# Mutating a nanobody against a bacterial HMA domain-containing protein

The target was an HMA domain-containing protein from bacteria: MSTTSRIDLPAEGLTCAGDAPVLARKLEKLCGVVEAHVNPMTEIAYVDFEPGLFSVGEAVEVIRAFGCRTLGDGGTRRES

The starting nanobody, numbered sequentially along the chain: EVQLVESGGGLVQAGGSLRLSCVASGITLEDDLLAWYRQPPGNERDWVATIFEDHTRYADSVKGRFTVSRDNAKNTLYLQMNSLEPEDTATYYCWDADNRIWGQGTLVTVSS

Structure prediction before any mutation:
Amino acid sequence: MSTTSRIDLPAEGLTCAGDAPVLARKLEKLCGVVEAHVNPMTEIAYVDFEPGLFSVGEAVEVIRAFGCRTLGDGGTRRES
Amino acid sequence: EVQLVESGGGLVQAGGSLRLSCVASGITLEDDLLAWYRQPPGNERDWVATIFEDHTRYADSVKGRFTVSRDNAKNTLYLQMNSLEPEDTATYYCWDADNRIWGQGTLVTVSS
């Protein structure tokens, strides 16, 4: 039985609504992600994940590589 | 061994053009999210452009002047830089988000 948790990550700087589905598909390919949605109006990525497999830092890196800013700048990565 | 190697940097006059290359070995770029970043002297690394599938995105500061592309047969990511300005001076890095690997960087210096 898997446990699913949710995190909301800012994806600020989406300039075209068509880019939101592309970012969501890329987030869904990350290890431990069950489902992801990106709302271009709120500019937030909603990520459902398995805690033992998922790294917030990887999701942040994807969002930044997509050219977006995220509120997790320097402070929200779960790294030990 | 897996690595990304940038090349094509150098000294160029304002208004000139350069094409940067990022050649991958040990991995395949075809389906990856790929990006170019640049680090101006004394500053943080800034996002420049991204390509994923057929989607491309550009920072506002380079839109209309830079073009990112990929040649899957050569396993190479390109950045075509036109109408270069002194403010484009930086070390340029390629990034593969899927494999989480950076290249070593190639320096571009734009003189006026």
């Amino acid at each position: 039985m898997s446990t699913t948790s949710r995190i909301d990550l800012p994806a600020e700087g989406l300039t075209c609504a068509g880019d939101a589905p592309v970012l969501a598909r890329k987030l869904e390919k990350l290890c431990g992600v069950v489902e992801a949605h990106v709302n271009p109006m709120t500019e937030i990525a909603y990520v459902d994940f398995e805690p033992g497999l998922f790294s917030v830092g990887e999701a942040v890196e994807v969002i930044r590589a997509f050219g977006c800013r995220t509120l997790g700048d320097g402070g929200t990565r779960r790294e030990s | 061994e897996v690595q990304l190697v940038e090349s094509g940097g150098g000294l160029v006059q304002a208004g000139g053009s350069l094409r940067l290359s990022c050649v991958a070995s040990g991995i395949t770029l075809e389906d990856d999210l790929l990006a170019w970043y640049r680090q101006p002297p004394g500053n943080e690394r800034d996002w420049v452009a991204t390509i994923f599938e057929d989607h491309t995105r550009y920072a506002d500061s380079v839109k209309g002047r830079f073009t990112v592309s990929r040649d899957n047969a050569k396993n190479t990511l390109y950045l075509q830089m036109n109408s270069l300005e002194p403010e484009d001076t930086a070390t340029y890095y390629c990034w593969d988000a899927d494999n989480r690997i950076w290249g070593q960087g190639t320096l571009v210096t734009v003189s006026s």

All structures and outcomes here were computed, and none was measured by experiment.

1. His55Leu, in the binder's CDR2, was predicted to be damaging. The histidine had rested against Val22 on a target helix. Leucine might seem a natural partner for valine, but the candidate could not be placed reliably on the target, so there were no new contacts to explain the loss.

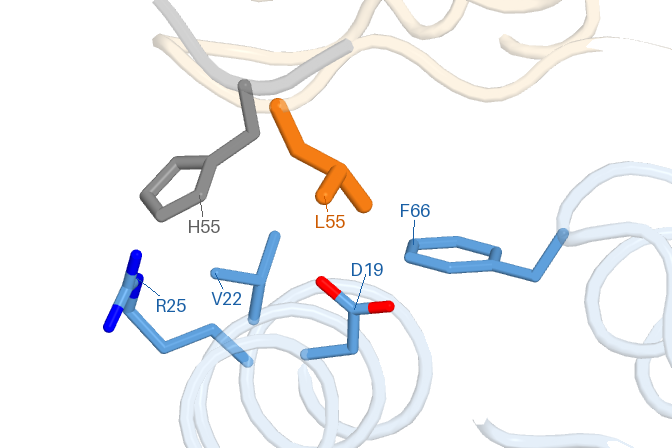
His55Leu near target Asp19, Val22, Arg25 and Phe66, with the old side chain gray, the new one orange and target residues blue. Here and below, any dashes link polar atoms that lie close in one sampled model; only those that persist from model to model count as bonds in the text.

2. Leu33Met in CDR1 and Arg57Met in CDR2 were together expected to enhance affinity. Met33 kept the leucine's contacts with target Lys26, Ala65 and Phe66 and also reached Val62. Met57 still lay against target Asp19 and Phe66, but lacked the arginine's salt bridge and backbone hydrogen bonds. The binder also shifted, forming new polar contacts with target Lys29 and Arg77, so neither mutation could take sole credit. This became the best design so far.

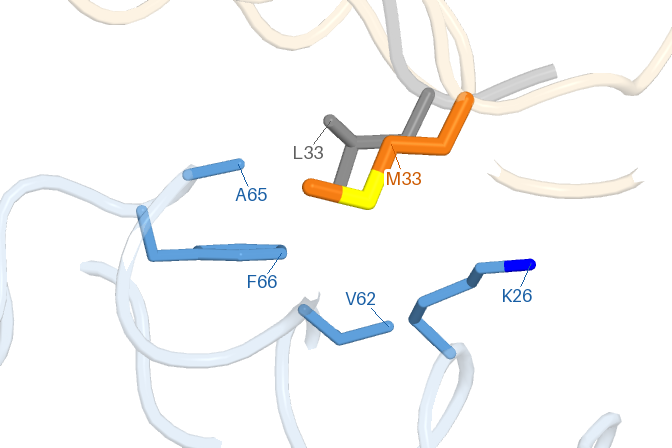
Leu33Met with target Lys26, Val62, Ala65 and Phe66.

3. Glu53Ser in CDR2, with Trp95Asp in CDR3, was strongly disfavored by the calculation. Glu53 had formed a salt bridge with target Arg25, and Trp95 had leaned on target Glu61. No dependable binding arrangement emerged. Plausibly, the candidate both lost a charge pair and brought an acid near another acid.

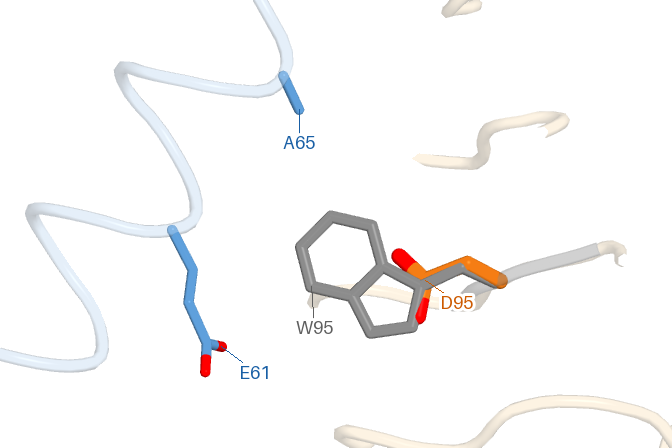
Trp95Asp, laid onto the earlier design's pose, with target Glu61 and Ala65.

4. With Phe52Tyr in CDR2 and Trp95Tyr, predicted affinity was lower. Tyr52 preserved the phenylalanine's packing against target Val22 and Lys26 and made a hydrogen bond to Lys29, while the smaller ring at position 95 only grazed target Glu61. Binder Asp31 and Asp46 lost their links to target Lys29 and Arg77. The new hydrogen bond apparently did not make up for these losses.

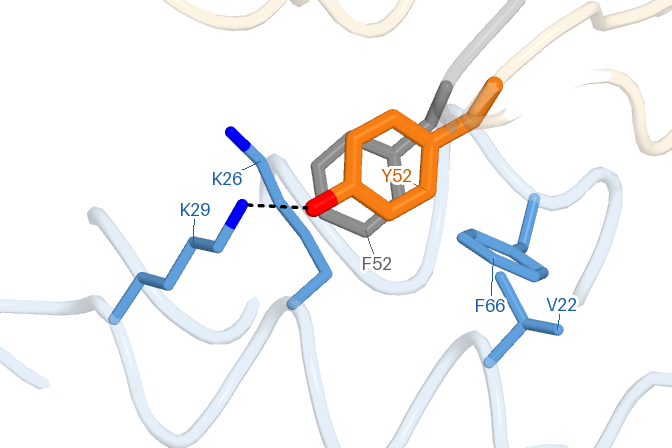
Phe52Tyr with target Val22, Lys26, Lys29 and Phe66.

5. Ala97Asn, in CDR3, was expected to give a weaker binder. The alanine had made no consistent contact, and the asparagine merely brushed target Lys26, Glu61 and Val62. Meanwhile the binder moved, losing its polar links to target Lys29 and Arg77 and a hydrogen bond from binder His55 to target Asp19. The larger side chain seemed to disturb more than it added.

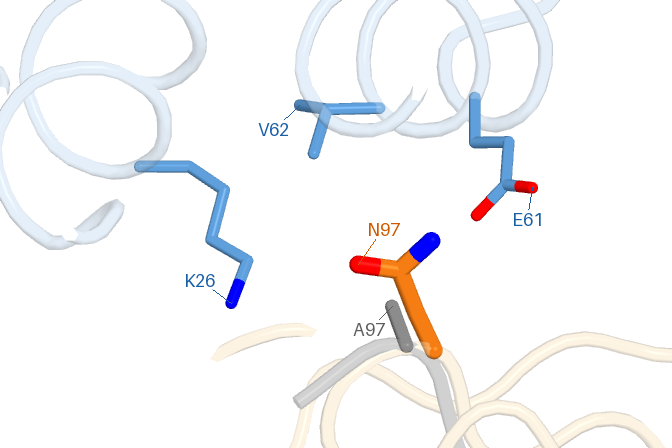
Ala97Asn with target Lys26, Glu61 and Val62.

6. Phe52Ile plus Glu53Gln was predicted to be very damaging. The mutations removed the ring lying across target Val22, Lys26 and Lys29, along with the charge that paired with target Arg25. The calculation found no convincing placement for the candidate, and the two effects could not be separated.

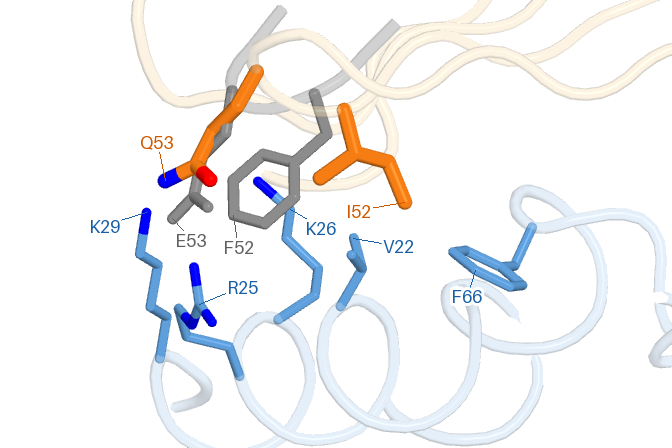
Phe52Ile and Glu53Gln with target Val22, Arg25, Lys26, Lys29 and Phe66.

7. Met57Arg, combined with Arg100Lys in CDR3, was favored by the calculation. The restored Arg57 regained its salt bridge to target Asp19 and its hydrogen bonds to the backbone of target Gly13 and Phe66. Arginine suits such a site because its charged tip can donate hydrogen bonds in several directions. Lys100 paired with target Glu58 alone, where the arginine had also engaged Glu61. The contacts pointed to Arg57 as the likelier source of the gain, although the mutations were not separated. Both were carried forward, alongside Met33.

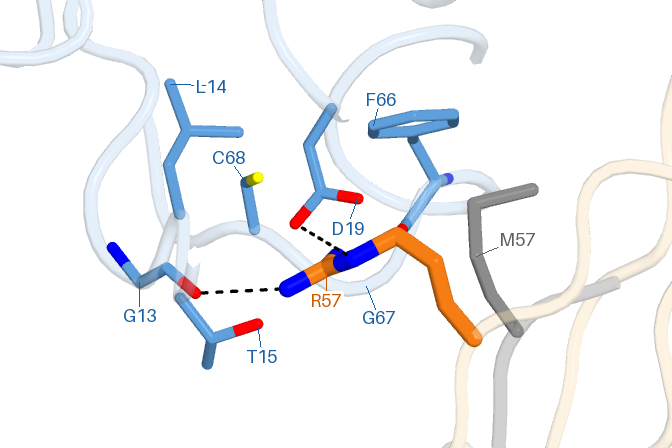
Met57Arg with target Gly13, Asp19, Phe66 and neighboring loop residues.

8. Ala97Asn, tried on this new background, was predicted to be advantageous. Where the alanine had only skimmed target Ala65, the asparagine settled against both Val62 and Ala65, without the movement seen in candidate 5. Perhaps the residues now at positions 57 and 100 held the binder where the extra bulk fitted. A mutation's effect can depend on the rest of the design. This candidate became the best design so far.

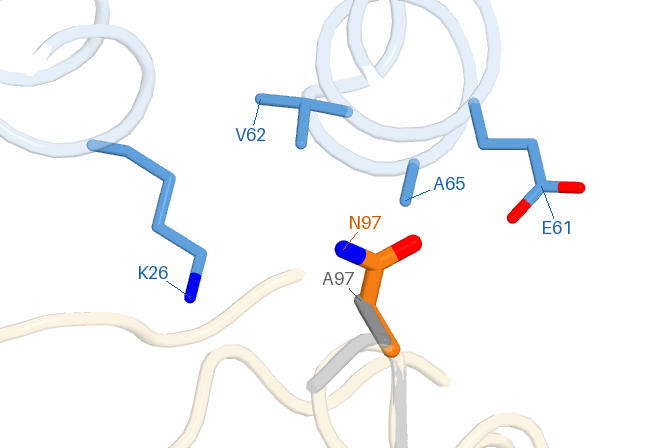
Ala97Asn with target Lys26, Glu61, Val62 and Ala65.

9. Leu34His in CDR1, together with Glu53Leu, was expected to reduce affinity sharply. Position 34 made no lasting target contact with either side chain. Leu53 lay against target Arg25 but could not replace the salt bridge, and binder Phe52 and Asn97 lost touch with target Lys29 and Ala65, respectively. The missing charge was a likely cause, though His34 could have disturbed the nanobody's own structure.

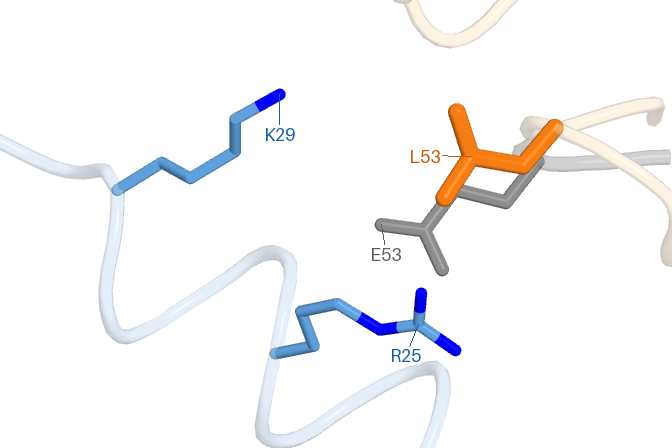
Glu53Leu with target Arg25 and Lys29.

10. Arg57Asn left predicted affinity far lower. The short, neutral asparagine retained a hydrogen bond to the backbone of target Phe66, but lost the one to Gly13, the salt bridge to Asp19 and the arginine's packing. Since this was the only mutation, it suggested that the site needed length and positive charge as well as polarity.

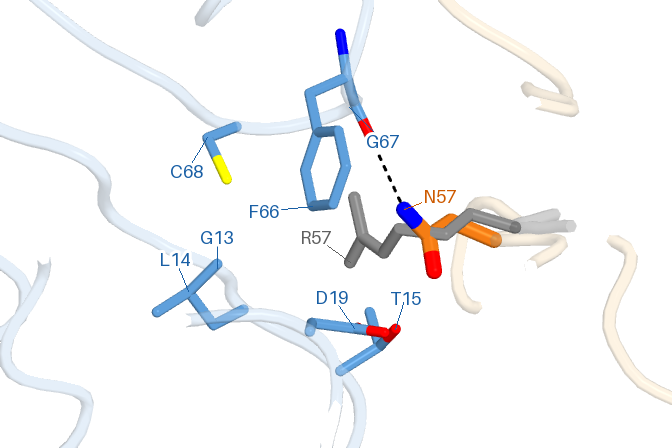
Arg57Asn with target Gly13, Asp19, Phe66 and neighboring loop residues.

11. His55Arg with Asn97Ala was expected to make a much weaker binder. In the best design so far, His55 hydrogen-bonded to target Asp19 and nestled against Val22 and Phe66, while Asn97 covered target Val62 and Ala65. With both replaced, the modelled complex was too uncertain for its contacts to be read.

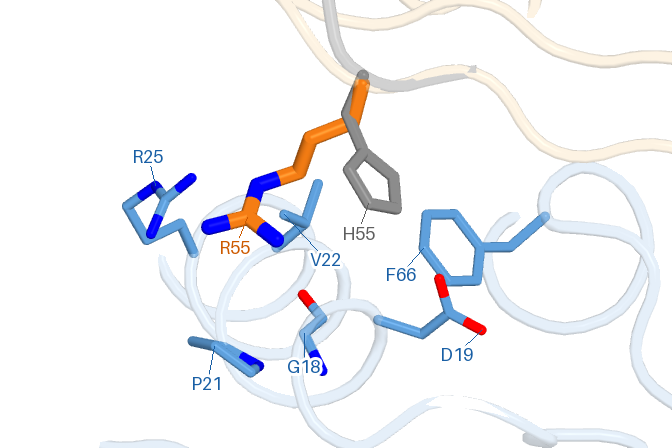
His55Arg, laid onto the earlier design's pose, with target Gly18, Asp19, Val22 and Phe66.

12. His55Arg alone was disfavored by the calculation. The arginine formed a salt bridge with target Asp19, hydrogen-bonded to the Gly18 backbone and still touched Val22. However, it gave up the histidine's contact with target Phe66, and binder Phe52 slipped off target Lys29. A compact fit may have mattered more here than an added charge pair. The milder loss than in candidate 11 also supported the value of Asn97.

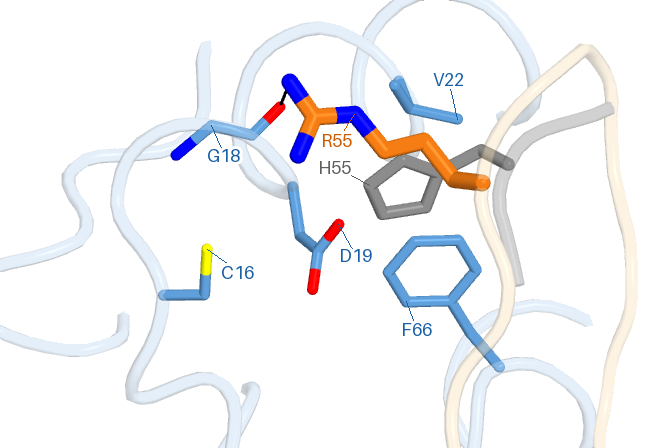
His55Arg with target Gly18, Asp19, Val22 and Phe66.

13. His55Tyr was predicted to be highly damaging. Tyrosine reproduced the histidine's hydrogen bond to target Asp19 and its packing against Val22 and Phe66, so its own contacts did not explain the result. Elsewhere, binder Met33 lost target Val62, and binder Arg57 no longer lay closely against Asp19. The larger ring may have nudged other side chains out of place.

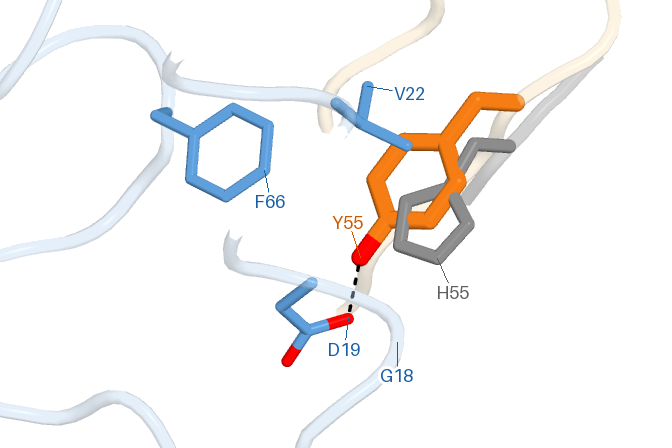
His55Tyr with target Gly18, Asp19, Val22 and Phe66.

14. For Met33Trp with Asn97Phe, predicted affinity fell steeply. Both original side chains had met target Val62 and Ala65, with Met33 also touching Lys26 and Phe66. The candidate had no trustworthy docked position. Two bulky rings aimed at the same small patch may have overcrowded it.

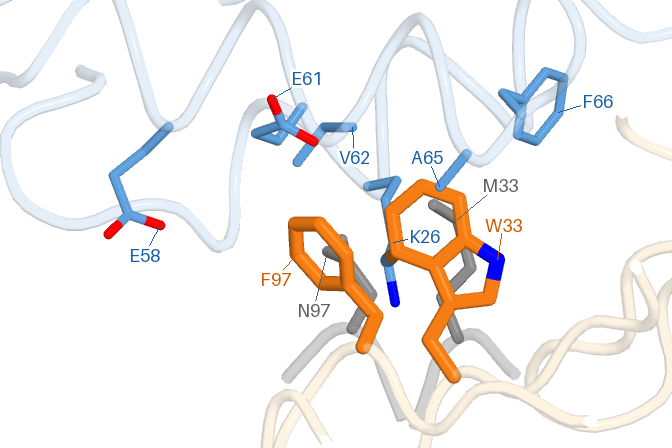
Met33Trp and Asn97Phe with target Lys26, Val62, Ala65 and Phe66.

15. Phe52Ile and Asn97Asp were jointly expected to reduce affinity. Ile52 kept target Val22 and Lys26 and exchanged Lys29 for Phe66, which binder His55 ceased to touch. Asp97 left target Val62 and Ala65 for a salt bridge with Lys26, but this put its negative charge close to target Glu61. That repulsion and the lost packing may have outweighed the new attraction.

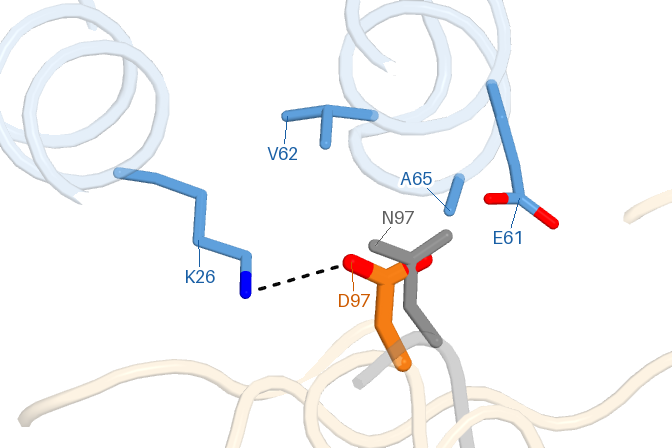
Asn97Asp with target Lys26, Glu61, Val62 and Ala65.

16. Glu53Asp with His55Arg was heavily disfavored by the calculation. Arg55 made much the same contacts as in candidate 12, yet the loss was greater, which implicated Asp53. Aspartate has glutamate's charge but is one carbon shorter, and it scarcely reached target Arg25. The salt bridge thus appeared to depend on length too.

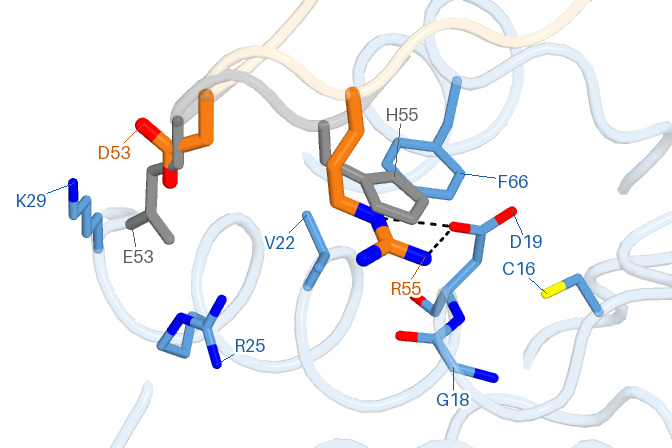
His55Arg and Glu53Asp with target Gly18, Asp19, Val22 and Arg25.

17. Asp98Glu and Lys100Thr, both in CDR3, were expected to give a far weaker binder. Glu98 maintained the aspartate's salt bridge to target Lys26. Lys100, which in the best design so far paired with target Glu61, gave way to a threonine with no persistent contact. Losing that positive charge was the likelier cause, and a hydrogen bond gained between binder Tyr37 and the target's Ala65 backbone did not compensate.

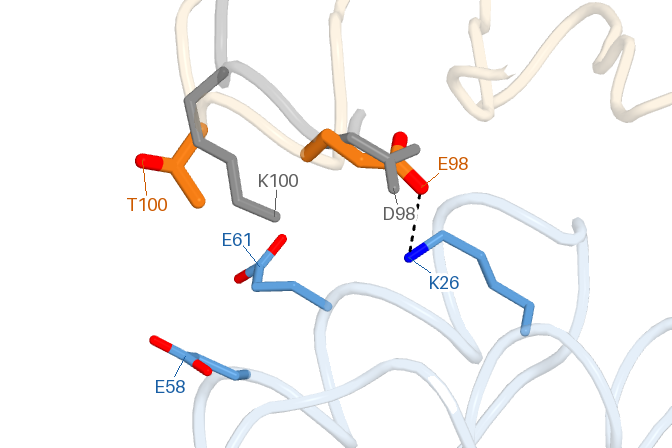
Asp98Glu and Lys100Thr with target Lys26, Glu58 and Glu61.

18. Met33Gln with His55Arg was predicted to be severely damaging. No credible arrangement on the target was found, whereas His55Arg alone had retained one and cost less. Glutamine is about as long as methionine, but its polar amide was probably a poor match for the nonpolar target side chains Val62, Ala65 and Phe66.

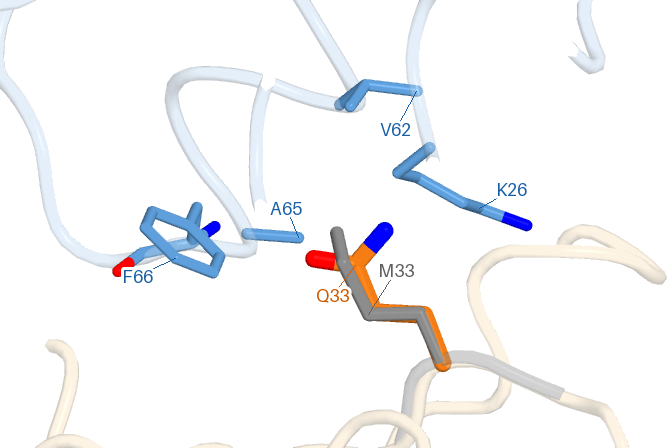
Met33Gln, laid onto the earlier design's pose, with target Lys26, Val62, Ala65 and Phe66.

19. Arg57Val was expected to reduce affinity greatly. Valine touched only target Phe66, giving up the salt bridge to Asp19 and the backbone hydrogen bonds, and binder His55 lost its own contact with Phe66. As with asparagine, a short, uncharged side chain seemed unable to span this site.

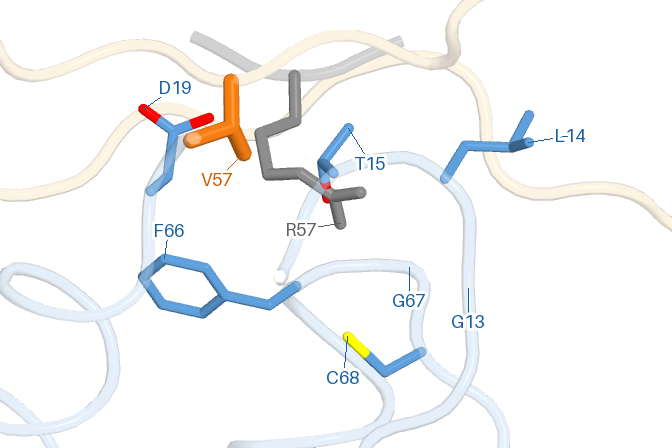
Arg57Val with target Gly13, Asp19, Phe66 and neighboring loop residues.

The best design overall was candidate 8, which differed from the start by Leu33Met, Ala97Asn and Arg100Lys. Its interface was modelled with confidence, and its predicted affinity was much higher than that of the starting nanobody.

Its sequence was: EVQLVESGGGLVQAGGSLRLSCVASGITLEDDMLAWYRQPPGNERDWVATIFEDHTRYADSVKGRFTVSRDNAKNTLYLQMNSLEPEDTATYYCWDNDNKIWGQGTLVTVSS

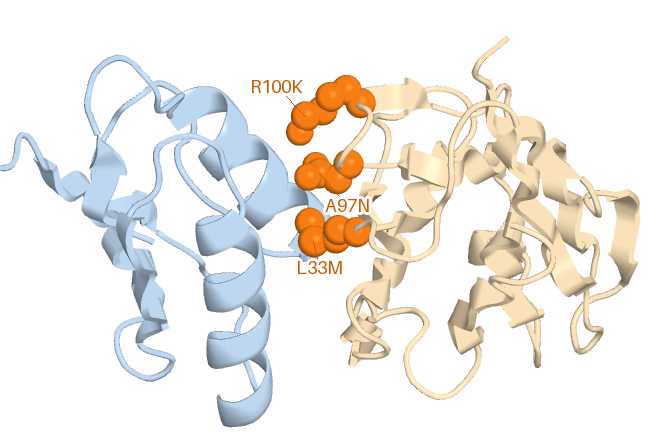
The final complex, with the target pale blue, the binder pale orange and the side chains that differ from the start as orange spheres.

Against this target, the predictions favored a close fit over the nonpolar helical surface formed by Val22, Val62, Ala65 and Phe66. On the binder, this meant a flexible, nonpolar methionine at 33, phenylalanine at 52, a compact histidine at 55 and, given Arg57 and Lys100, a neutral asparagine at 97. Binder Trp47 and Thr50 added packing against target Phe66 and a hydrogen bond to the Ala65 backbone, respectively, but were never varied.

Around that surface, the predictions favored opposite charges with enough reach. Binder Arg57 met target Asp19 and the nearby backbone, Glu53 met target Arg25, Asp98 met target Lys26, and Lys100 met the acidic patch of target Glu58 and Glu61.

The calculations argued against shortening or neutralizing position 57 and against leucine, arginine or tyrosine at 55. With less certainty, because these mutations came in pairs, they also disfavored shortening or neutralizing 53 or 100, a polar side chain at 33, large rings at 33 and 97 together, and acids near target Glu61.